The target is Selsp_1448, a UPF0122 family protein from Selenomonadaceae bacteria. Its site is a mostly helical surface with a short loop, where aromatic side chains lie among charged ones, and the binder is a 116-residue nanobody.

The target sequence: MLERLFHLAELFDMYGMLLTEKQRRCLELHLFGDFSLAEVGEAVGVSRQAAYDIIHRSEQALEGYEEKLGLLRRLAKEHEELAAIGEAIRKLRTEENDAAIEAVLQRISRLLGAQREVQHDF

The starting nanobody: QLQLVESGGGLVQAGGSMRLSCAASGTVSPYWMGWHRQAPGKQRELVAKIYEEVAAYDDSVKGRFTISRDNTKNTVYLQMNSLKVEDTAVYYCAASHYRLGGETYWGQGTQVTVSS

Predicted starting complex, target first:
Amino acid sequence: MLERLFHLAELFDMYGMLLTEKQRRCLELHLFGDFSLAEVGEAVGVSRQAAYDIIHRSEQALEGYEEKLGLLRRLAKEHEELAAIGEAIRKLRTEENDAAIEAVLQRISRLLGAQREVQHDF
Amino acid sequence: QLQLVESGGGLVQAGGSMRLSCAASGTVSPYWMGWHRQAPGKQRELVAKIYEEVAAYDDSVKGRFTISRDNTKNTVYLQMNSLKVEDTAVYYCAASHYRLGGETYWGQGTQVTVSS
Repeated sequence: MLERLFHLAELFDMYGMLLTEKQRRCLELHLFGDFSLAEVGEAVGVSRQAAYDIIHRSEQALEGYEEKLGLLRRLAKEHEELAAIGEAIRKLRTEENDAAIEAVLQRISRLLGAQREVQHDF
Repeated sequence: QLQLVESGGGLVQAGGSMRLSCAASGTVSPYWMGWHRQAPGKQRELVAKIYEEVAAYDDSVKGRFTISRDNTKNTVYLQMNSLKVEDTAVYYCAASHYRLGGETYWGQGTQVTVSS
């Protein structure tokens, strides 16, 4: 339940601009606004059943985009690899290489931050 | 992390008006914001909520209360008109964002007392 909402929210952040305006609005109100289907229908000017159908199809469209493009999966894999590299580099730190290690860790940190900005900018 | 600070409560005569404010601060802007209230001996109940200029209201306040939001300040407002004694309650600001674990965050509450 909470895991499903997180998944849909990540998909929406990544692919939401590929949905029609009506699809985006219905999905946003229901998922992020916590509006009931009746309230969504009233806001968008459709029936409760139409709001349900639009939301359901919009969720399917988002899943389909990830199936074809794999951008979320790729970002998650890259984030995990960068984090692991950072931990491995930290274990190599000595007094002699401290400055070099810190420089590398700062670059890794910037890359991890850039990935977070991409996910949040949607 | 998200913090909510309410203001604007107090004592008002029945038929009067009052405006509540709630400012959100933290690492992300909340998706929806809203107001709940809790009268003595009762459960906390939804009053109004808003997302991107779309609002929903409890039936007991429709036509009397108006919720609005200034996204540049992450601040939500509740304009309460034609106040009734039964509107007396502690009013809590509420907000949520899925990146905050989907949990609802609450302010400390502000007392609204409507006297006849």

Numbering runs sequentially along each chain, with no antibody scheme applied. Every structure and every change in binding here is a prediction, not a measurement.

At the start, the nanobody's second binding loop, CDR2, lies along the target between R25 and E39. CDR1 meets target F32, G33 and D34, while CDR3 reaches target A9 and D13. Each trial makes one or more swaps in the parent, meaning the best design so far, and only an improvement replaces it.

Does K49N improve recognition of the target? No, predicted recognition worsens. In CDR2, K49 hydrogen-bonds to the backbone of target D34, rests against F35 and forms a salt bridge with E39. Asparagine is shorter and uncharged, so it probably cannot do all those jobs, and the variant cannot be placed reliably on the target.

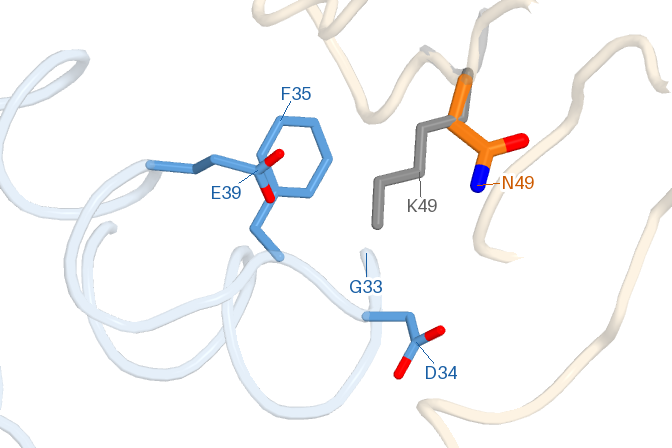
K49N overlaid on the parent's pose, with the old side chain gray, the new one orange, and target G33, D34, F35 and E39 blue. Only one of the repeated predictions is pictured each time, with dashes for its possible hydrogen bonds; a bond that most other predictions lack is treated as absent in the text.

Does Y31F loosen the binder's hold? No, the predicted hold is about the same. This CDR1 ring leans on target F32 with or without its hydroxyl, which suggests the hydroxyl adds little. Binder Y51 loses contact with target F32 and G33, at no evident net cost.

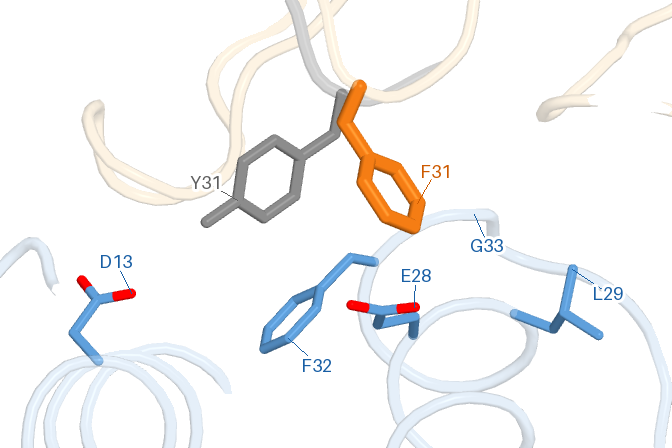
Y31F with target D13, E28, L29, F32 and G33.

Does the K49Y variant bind more tightly than the parent? No, it is predicted to bind less tightly. Tyrosine offers a ring that might suit target F35, but it lacks the charge that lysine pairs with E39. No dependable pose emerges, and size alone seems a poor substitute for lysine.

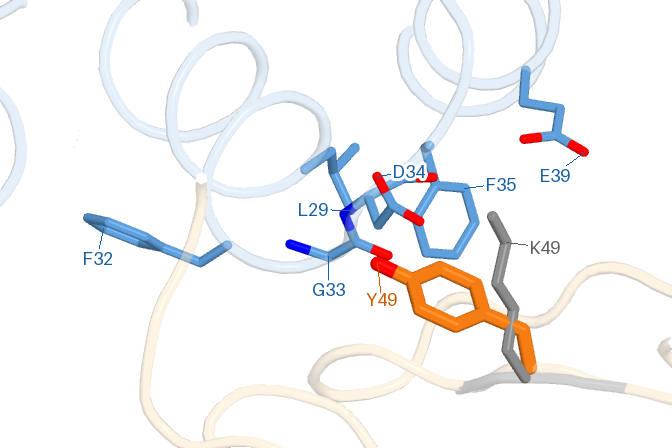
K49Y overlaid on the parent's pose, near target G33, D34, F35 and E39.

Does A56K+H97N weaken or strengthen the association? It strengthens it in the prediction, and this variant becomes the parent. In CDR2, A56 already touches target F35 and E39, and lysine keeps that packing while adding a salt bridge to E39. Binder K49 trades its own bridge with E39 for one with target D34 and gains a hydrogen bond to the G33 backbone. Binder E52 also picks up a backbone hydrogen bond with target R25.

Each lysine now has its own acidic partner, a plausible source of the gain. Position 97 in CDR3 has no lasting target contact before or after, but the swaps arrive together, so neither can take sole credit.

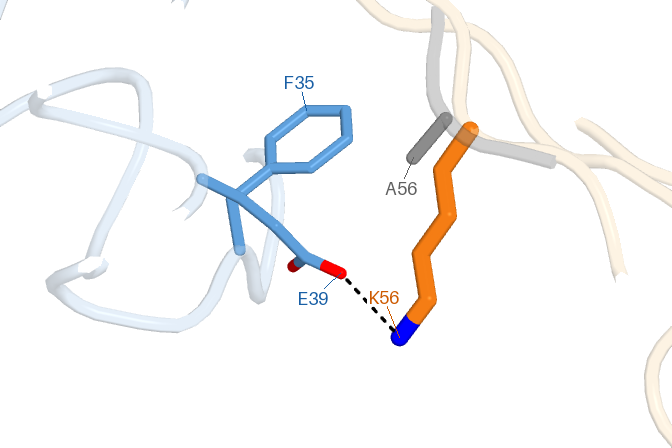
A56K beside target F35 and E39.

Would K49F+Y51M hurt the binder's grip? Yes, predicted binding is far weaker, with no trustworthy pose. The parent's Y51, in CDR2, nestles among target E28, L29, F32, G33 and F35. Methionine removes that broad ring, while phenylalanine at 49 can supply neither lysine's hydrogen bonds nor its salt bridge. Either loss could matter.

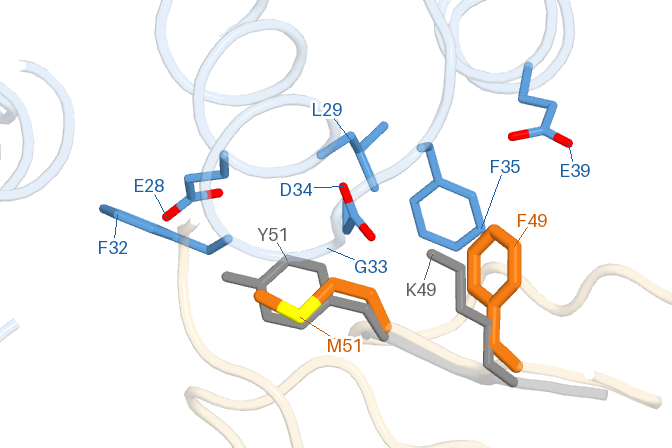
K49F+Y51M overlaid on the parent's pose, with target E28, L29, F32, D34 and F35.

Does K49E+Y98D give better recognition of the target? No, predicted recognition is much worse, and the binder finds no clear placement. Glutamate reverses the charge that faced target D34. In CDR3, aspartate replaces a ring that lay against target A9 and F32. Repulsion and lost packing are both reasonable suspects.

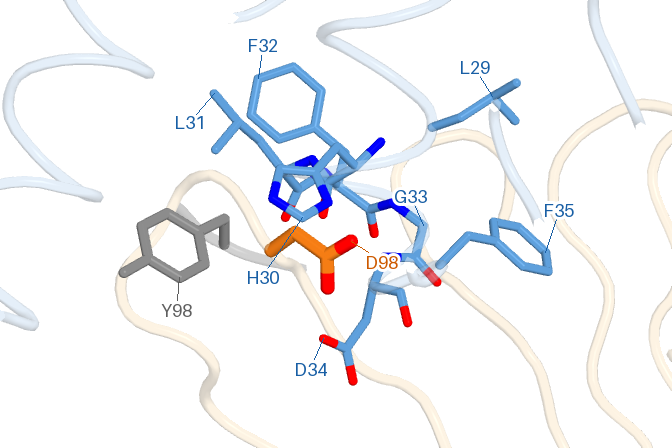
Y98D overlaid on the parent's pose, with the target stretch from L29 to F35.

Does Y31D reduce how well the binder holds on? No, the predicted hold becomes firmer, and D31 is carried forward. Aspartate still touches target F32, as tyrosine did. Elsewhere, binder E53 gains a salt bridge to target R25 while binder E52 loses its backbone hydrogen bond there. An acid is no obvious partner for phenylalanine, so the smaller side chain may simply let the loops settle differently.

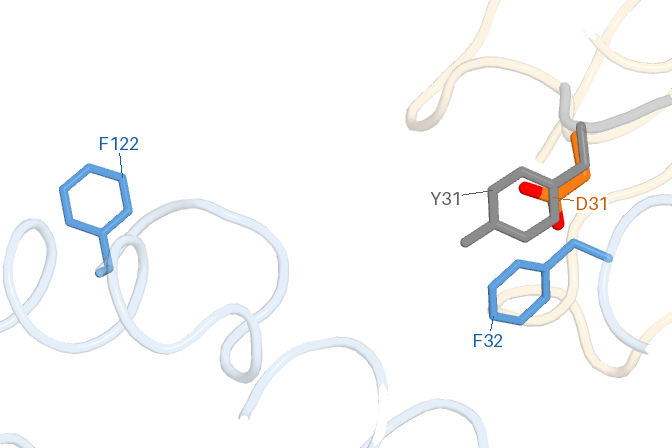
Y31D with target F32 and F122.

Does T27H+D31Y bind more tightly than the parent? No, less tightly, by prediction. Position 27 in CDR1 makes no consistent contact as either residue. The restored tyrosine still meets target F32, but the changes around target R25 are reversed, and binder Y98 loses touch with target A9. This fits the previous trial, although histidine may contribute too.

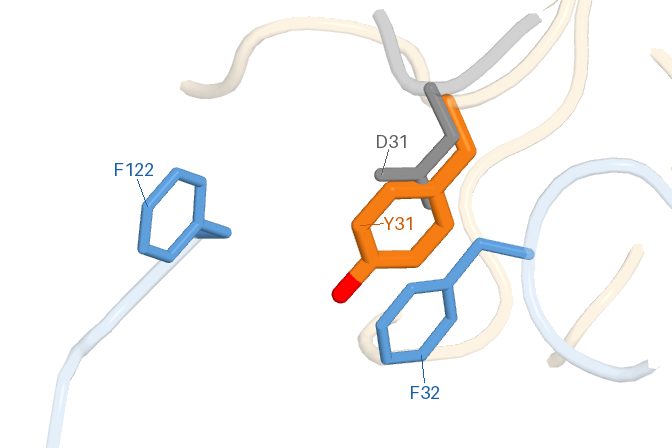
D31Y with target F32 and F122.

Does T27S weaken or strengthen the association? It is predicted to do neither. Threonine has no regular partner on the target, and serine only grazes F122. Binder Y51 slips away from target L29 without a noticeable penalty. Position 27 appears to lie at the fringe of the interface.

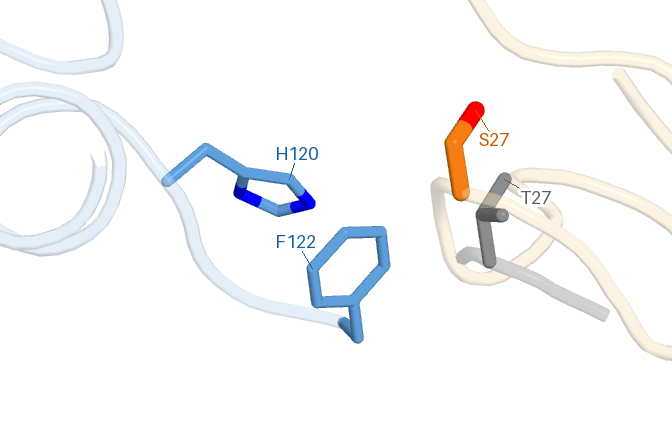
T27S with target H120 and F122.

Would E52R+K56A hurt the grip? No, binding is expected to hold steady. In CDR2, E52 pairs with target R25 but sits near the like-charged E28. Arginine bridges to E28 instead, and binder E53 also loses its bridge to R25. Alanine at 56 gives up the bridge to target E39, which binder K49 takes back. Gains and losses may cancel, and the parent keeps E52 and K56.

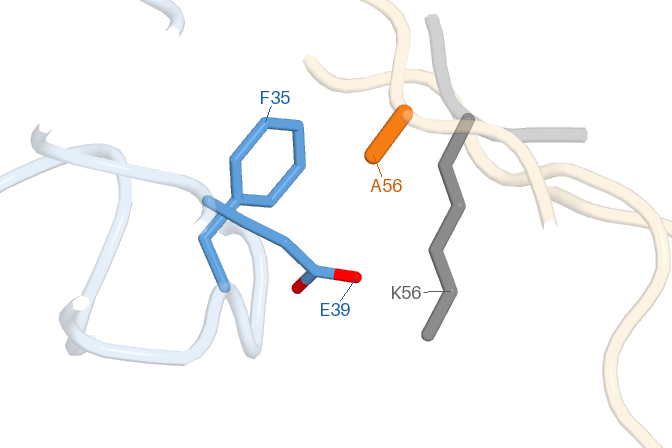
K56A beside target F35 and E39.

Does Y51E+G101D improve recognition? No, predicted recognition falls sharply, leaving no reliable pose. Glutamate removes the well-surrounded ring at 51 and brings negative charge toward target E28. G101, in CDR3, only brushes target L2 in the parent, so position 51 is the likelier cause, though this pair cannot establish that.

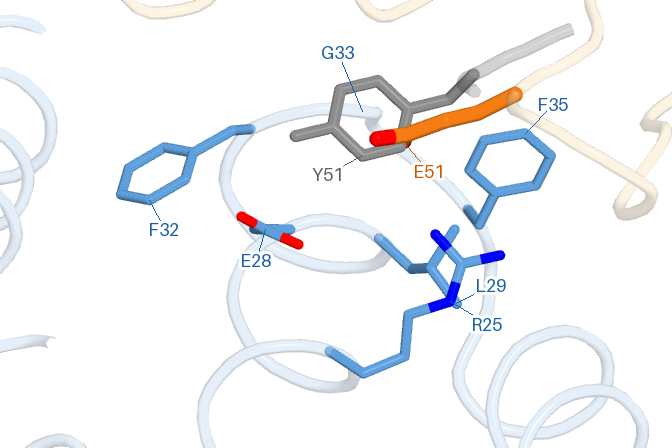
Y51E among target R25, E28, L29, F32, G33 and F35.

Does Y51K+E52D loosen the hold? Yes, the predicted hold is greatly reduced. Lysine keeps much of the tyrosine's packing but misses target F32. The shorter acid at 52 loses the salt bridge to target R25 while staying near E28, and binder E53 loses its bridge as well. The variant seems to shed attractions while keeping a repulsion.

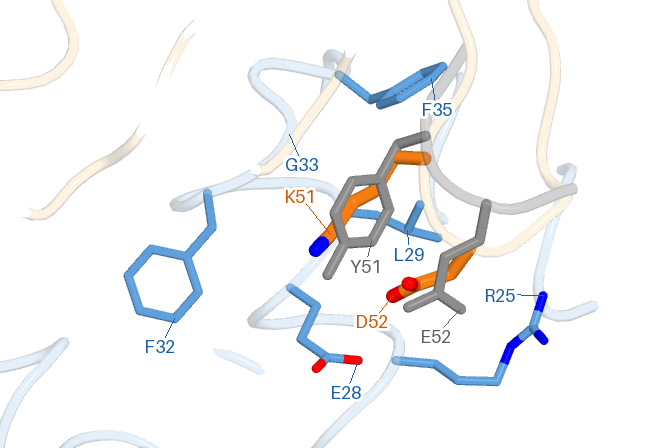
Y51K+E52D among target R25, E28, L29, F32, G33 and F35.

Does the T27F variant bind more tightly than the parent? No, it is modelled as binding about as tightly. Phenylalanine finds no stable contact, just as threonine found none. A large hydrophobic side chain has little to offer unless there is a surface to bury it against.

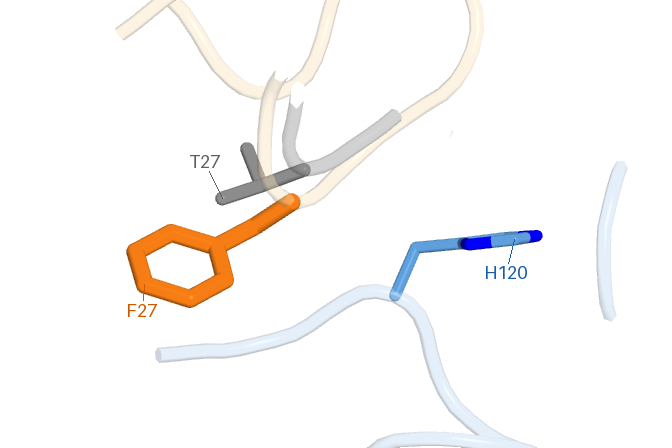
T27F with target H120.

Does W32Y weaken or strengthen the association? It weakens the predicted association. This CDR1 position lies against target G33 with either ring, so the contacts do not explain the loss. One possibility is that tryptophan's wider face better covers the backbone that glycine leaves exposed.

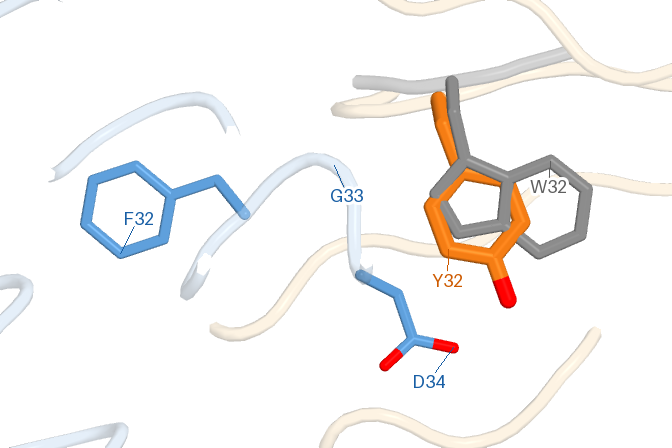
W32Y beside target F32, G33 and D34.

Would V28I+K49Y hurt the binder's grip? Yes, it is predicted to weaken binding severely, and no convincing pose remains. V28 in CDR1 has no persistent target contact, whereas K49 bonds to the backbone of target G33 and D34 and pairs with the D34 side chain. Tyrosine at 49 was already unfavorable alone, but isoleucine could add to the damage by disturbing its own loop.

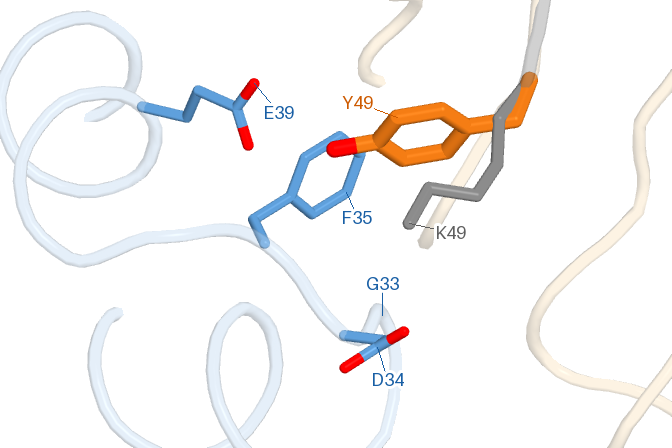
K49Y overlaid on the parent's pose, near target G33, D34, F35 and E39.

Does D31G improve recognition of the target? No, predicted recognition is essentially unchanged, and D31 stays. Aspartate rests on target F32, while glycine hardly reaches it. Since deleting the side chain costs so little, the earlier gain at 31 probably owes more to removing a bulky ring than to adding a charge.

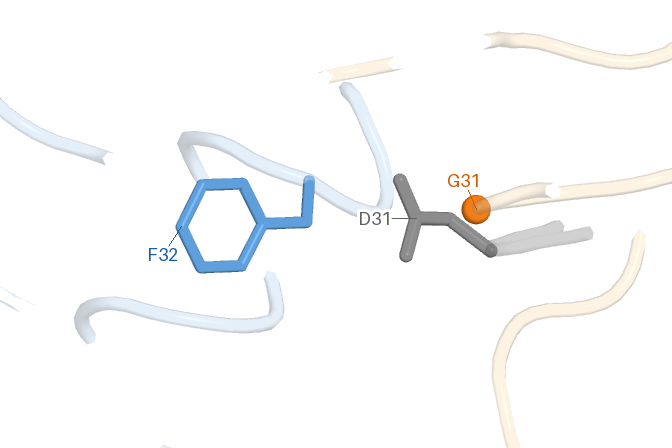
D31G beside target F32.

Does Y51G reduce the binder's hold? Yes, the computed hold is far weaker, and the binder's position becomes uncertain. Glycine leaves nothing to fill the space among target E28, L29, F32, G33 and F35. With no second swap involved, this is the clearest evidence that Y51 matters, presumably through its packing, although glycine may also make the loop floppier.

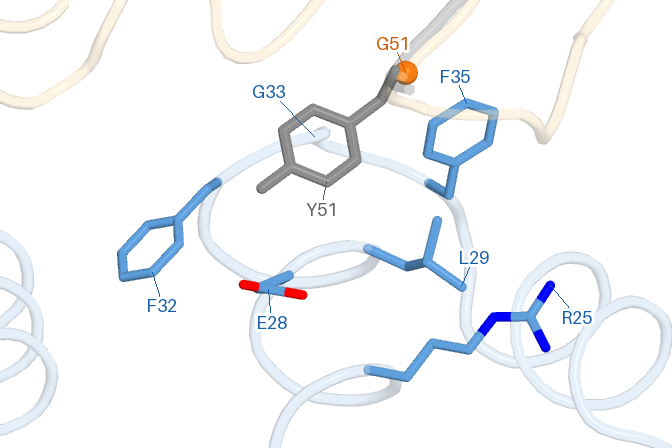
Y51G among target R25, E28, L29, F32, G33 and F35.

Does the Y98I variant bind more tightly than the parent? Yes, it is predicted to bind more tightly, and it becomes the parent. Tyrosine touched target A9 and F32 and hydrogen-bonded to D13, whereas isoleucine sits against L5 and F32. Binder R99 now also leans on target F32, and binder Y51 gains a hydrogen bond to target E28. A compact, branched hydrophobic side chain may fit this greasy patch well enough to outweigh the lost bond.

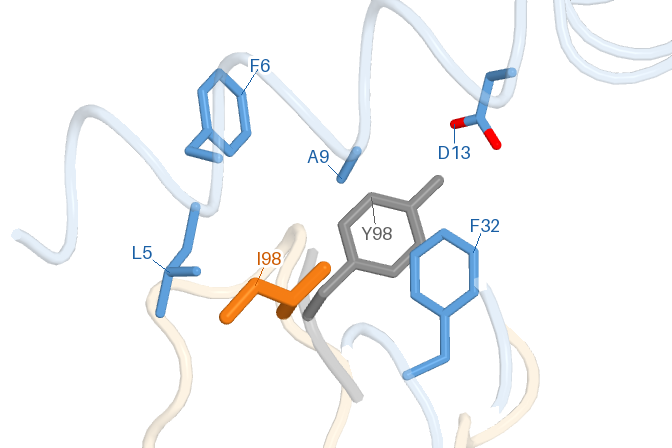
Y98I with target L5, F6, A9, D13 and F32.

Does K49N+G101R weaken or strengthen the association? It weakens it, according to the prediction. Asparagine keeps the hydrogen bond to the backbone of target G33 but loses the one to D34, along with the packing on F35. Binder K56 picks up a bond to the D34 backbone, while binder V54 loses contact with target A43. Arginine at 101 merely skims target L2, as glycine did. The result agrees with K49N alone, though a contribution from arginine cannot be excluded.

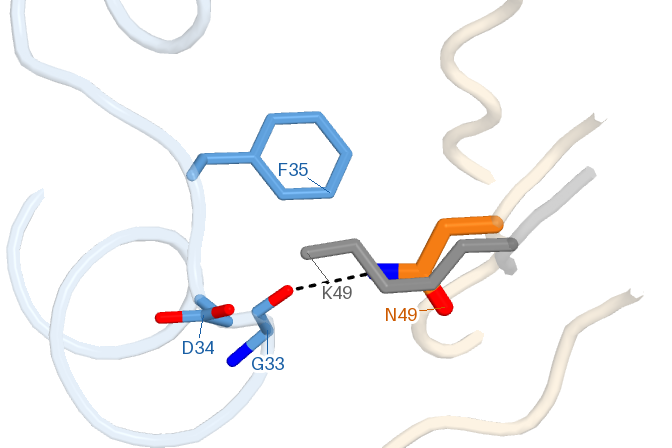
K49N beside target G33, D34 and F35.

The best design overall carries Y31D+A56K+H97N+Y98I. It is predicted to bind far better than the starting nanobody, with moderate confidence in the modelled interface.

Its sequence: QLQLVESGGGLVQAGGSMRLSCAASGTVSPDWMGWHRQAPGKQRELVAKIYEEVAKYDDSVKGRFTISRDNTKNTVYLQMNSLKVEDTAVYYCAASNIRLGGETYWGQGTQVTVSS

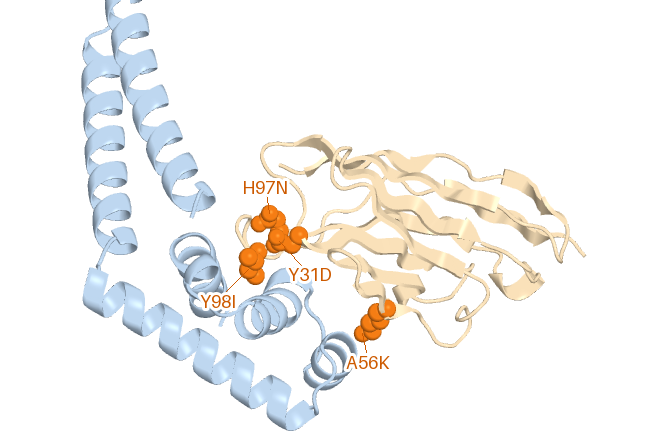
The whole final complex, with the target pale blue, the binder pale orange and the side chains that differ from the start as orange spheres.

So what does this target want from a binder? The predictions favor an interface built around CDR2. Binder Y51 supplies a broad ring among target L29, F32, G33 and F35, plus a hydrogen bond to E28. Binder K49 supplies a long, positive side chain that reaches the backbone of target G33 and D34. Every variant that replaces either residue fares worse. Nearby, binder V54 covers hydrophobic surface and K56 pairs with target E39, although the benefit of K56 is never isolated and alanine there is tolerated alongside E52R.

Around that core, the predictions favor tryptophan over tyrosine at binder position 32, a small residue at 31, and a branched hydrophobic one at 98, facing target L5 and F32. Binder R99 adds a salt bridge to target D13 in the final model, while single swaps at binder position 27 make little difference. The things to avoid are a bulky ring at 31, a neutral or acidic replacement for K49, and any loss of the ring at 51.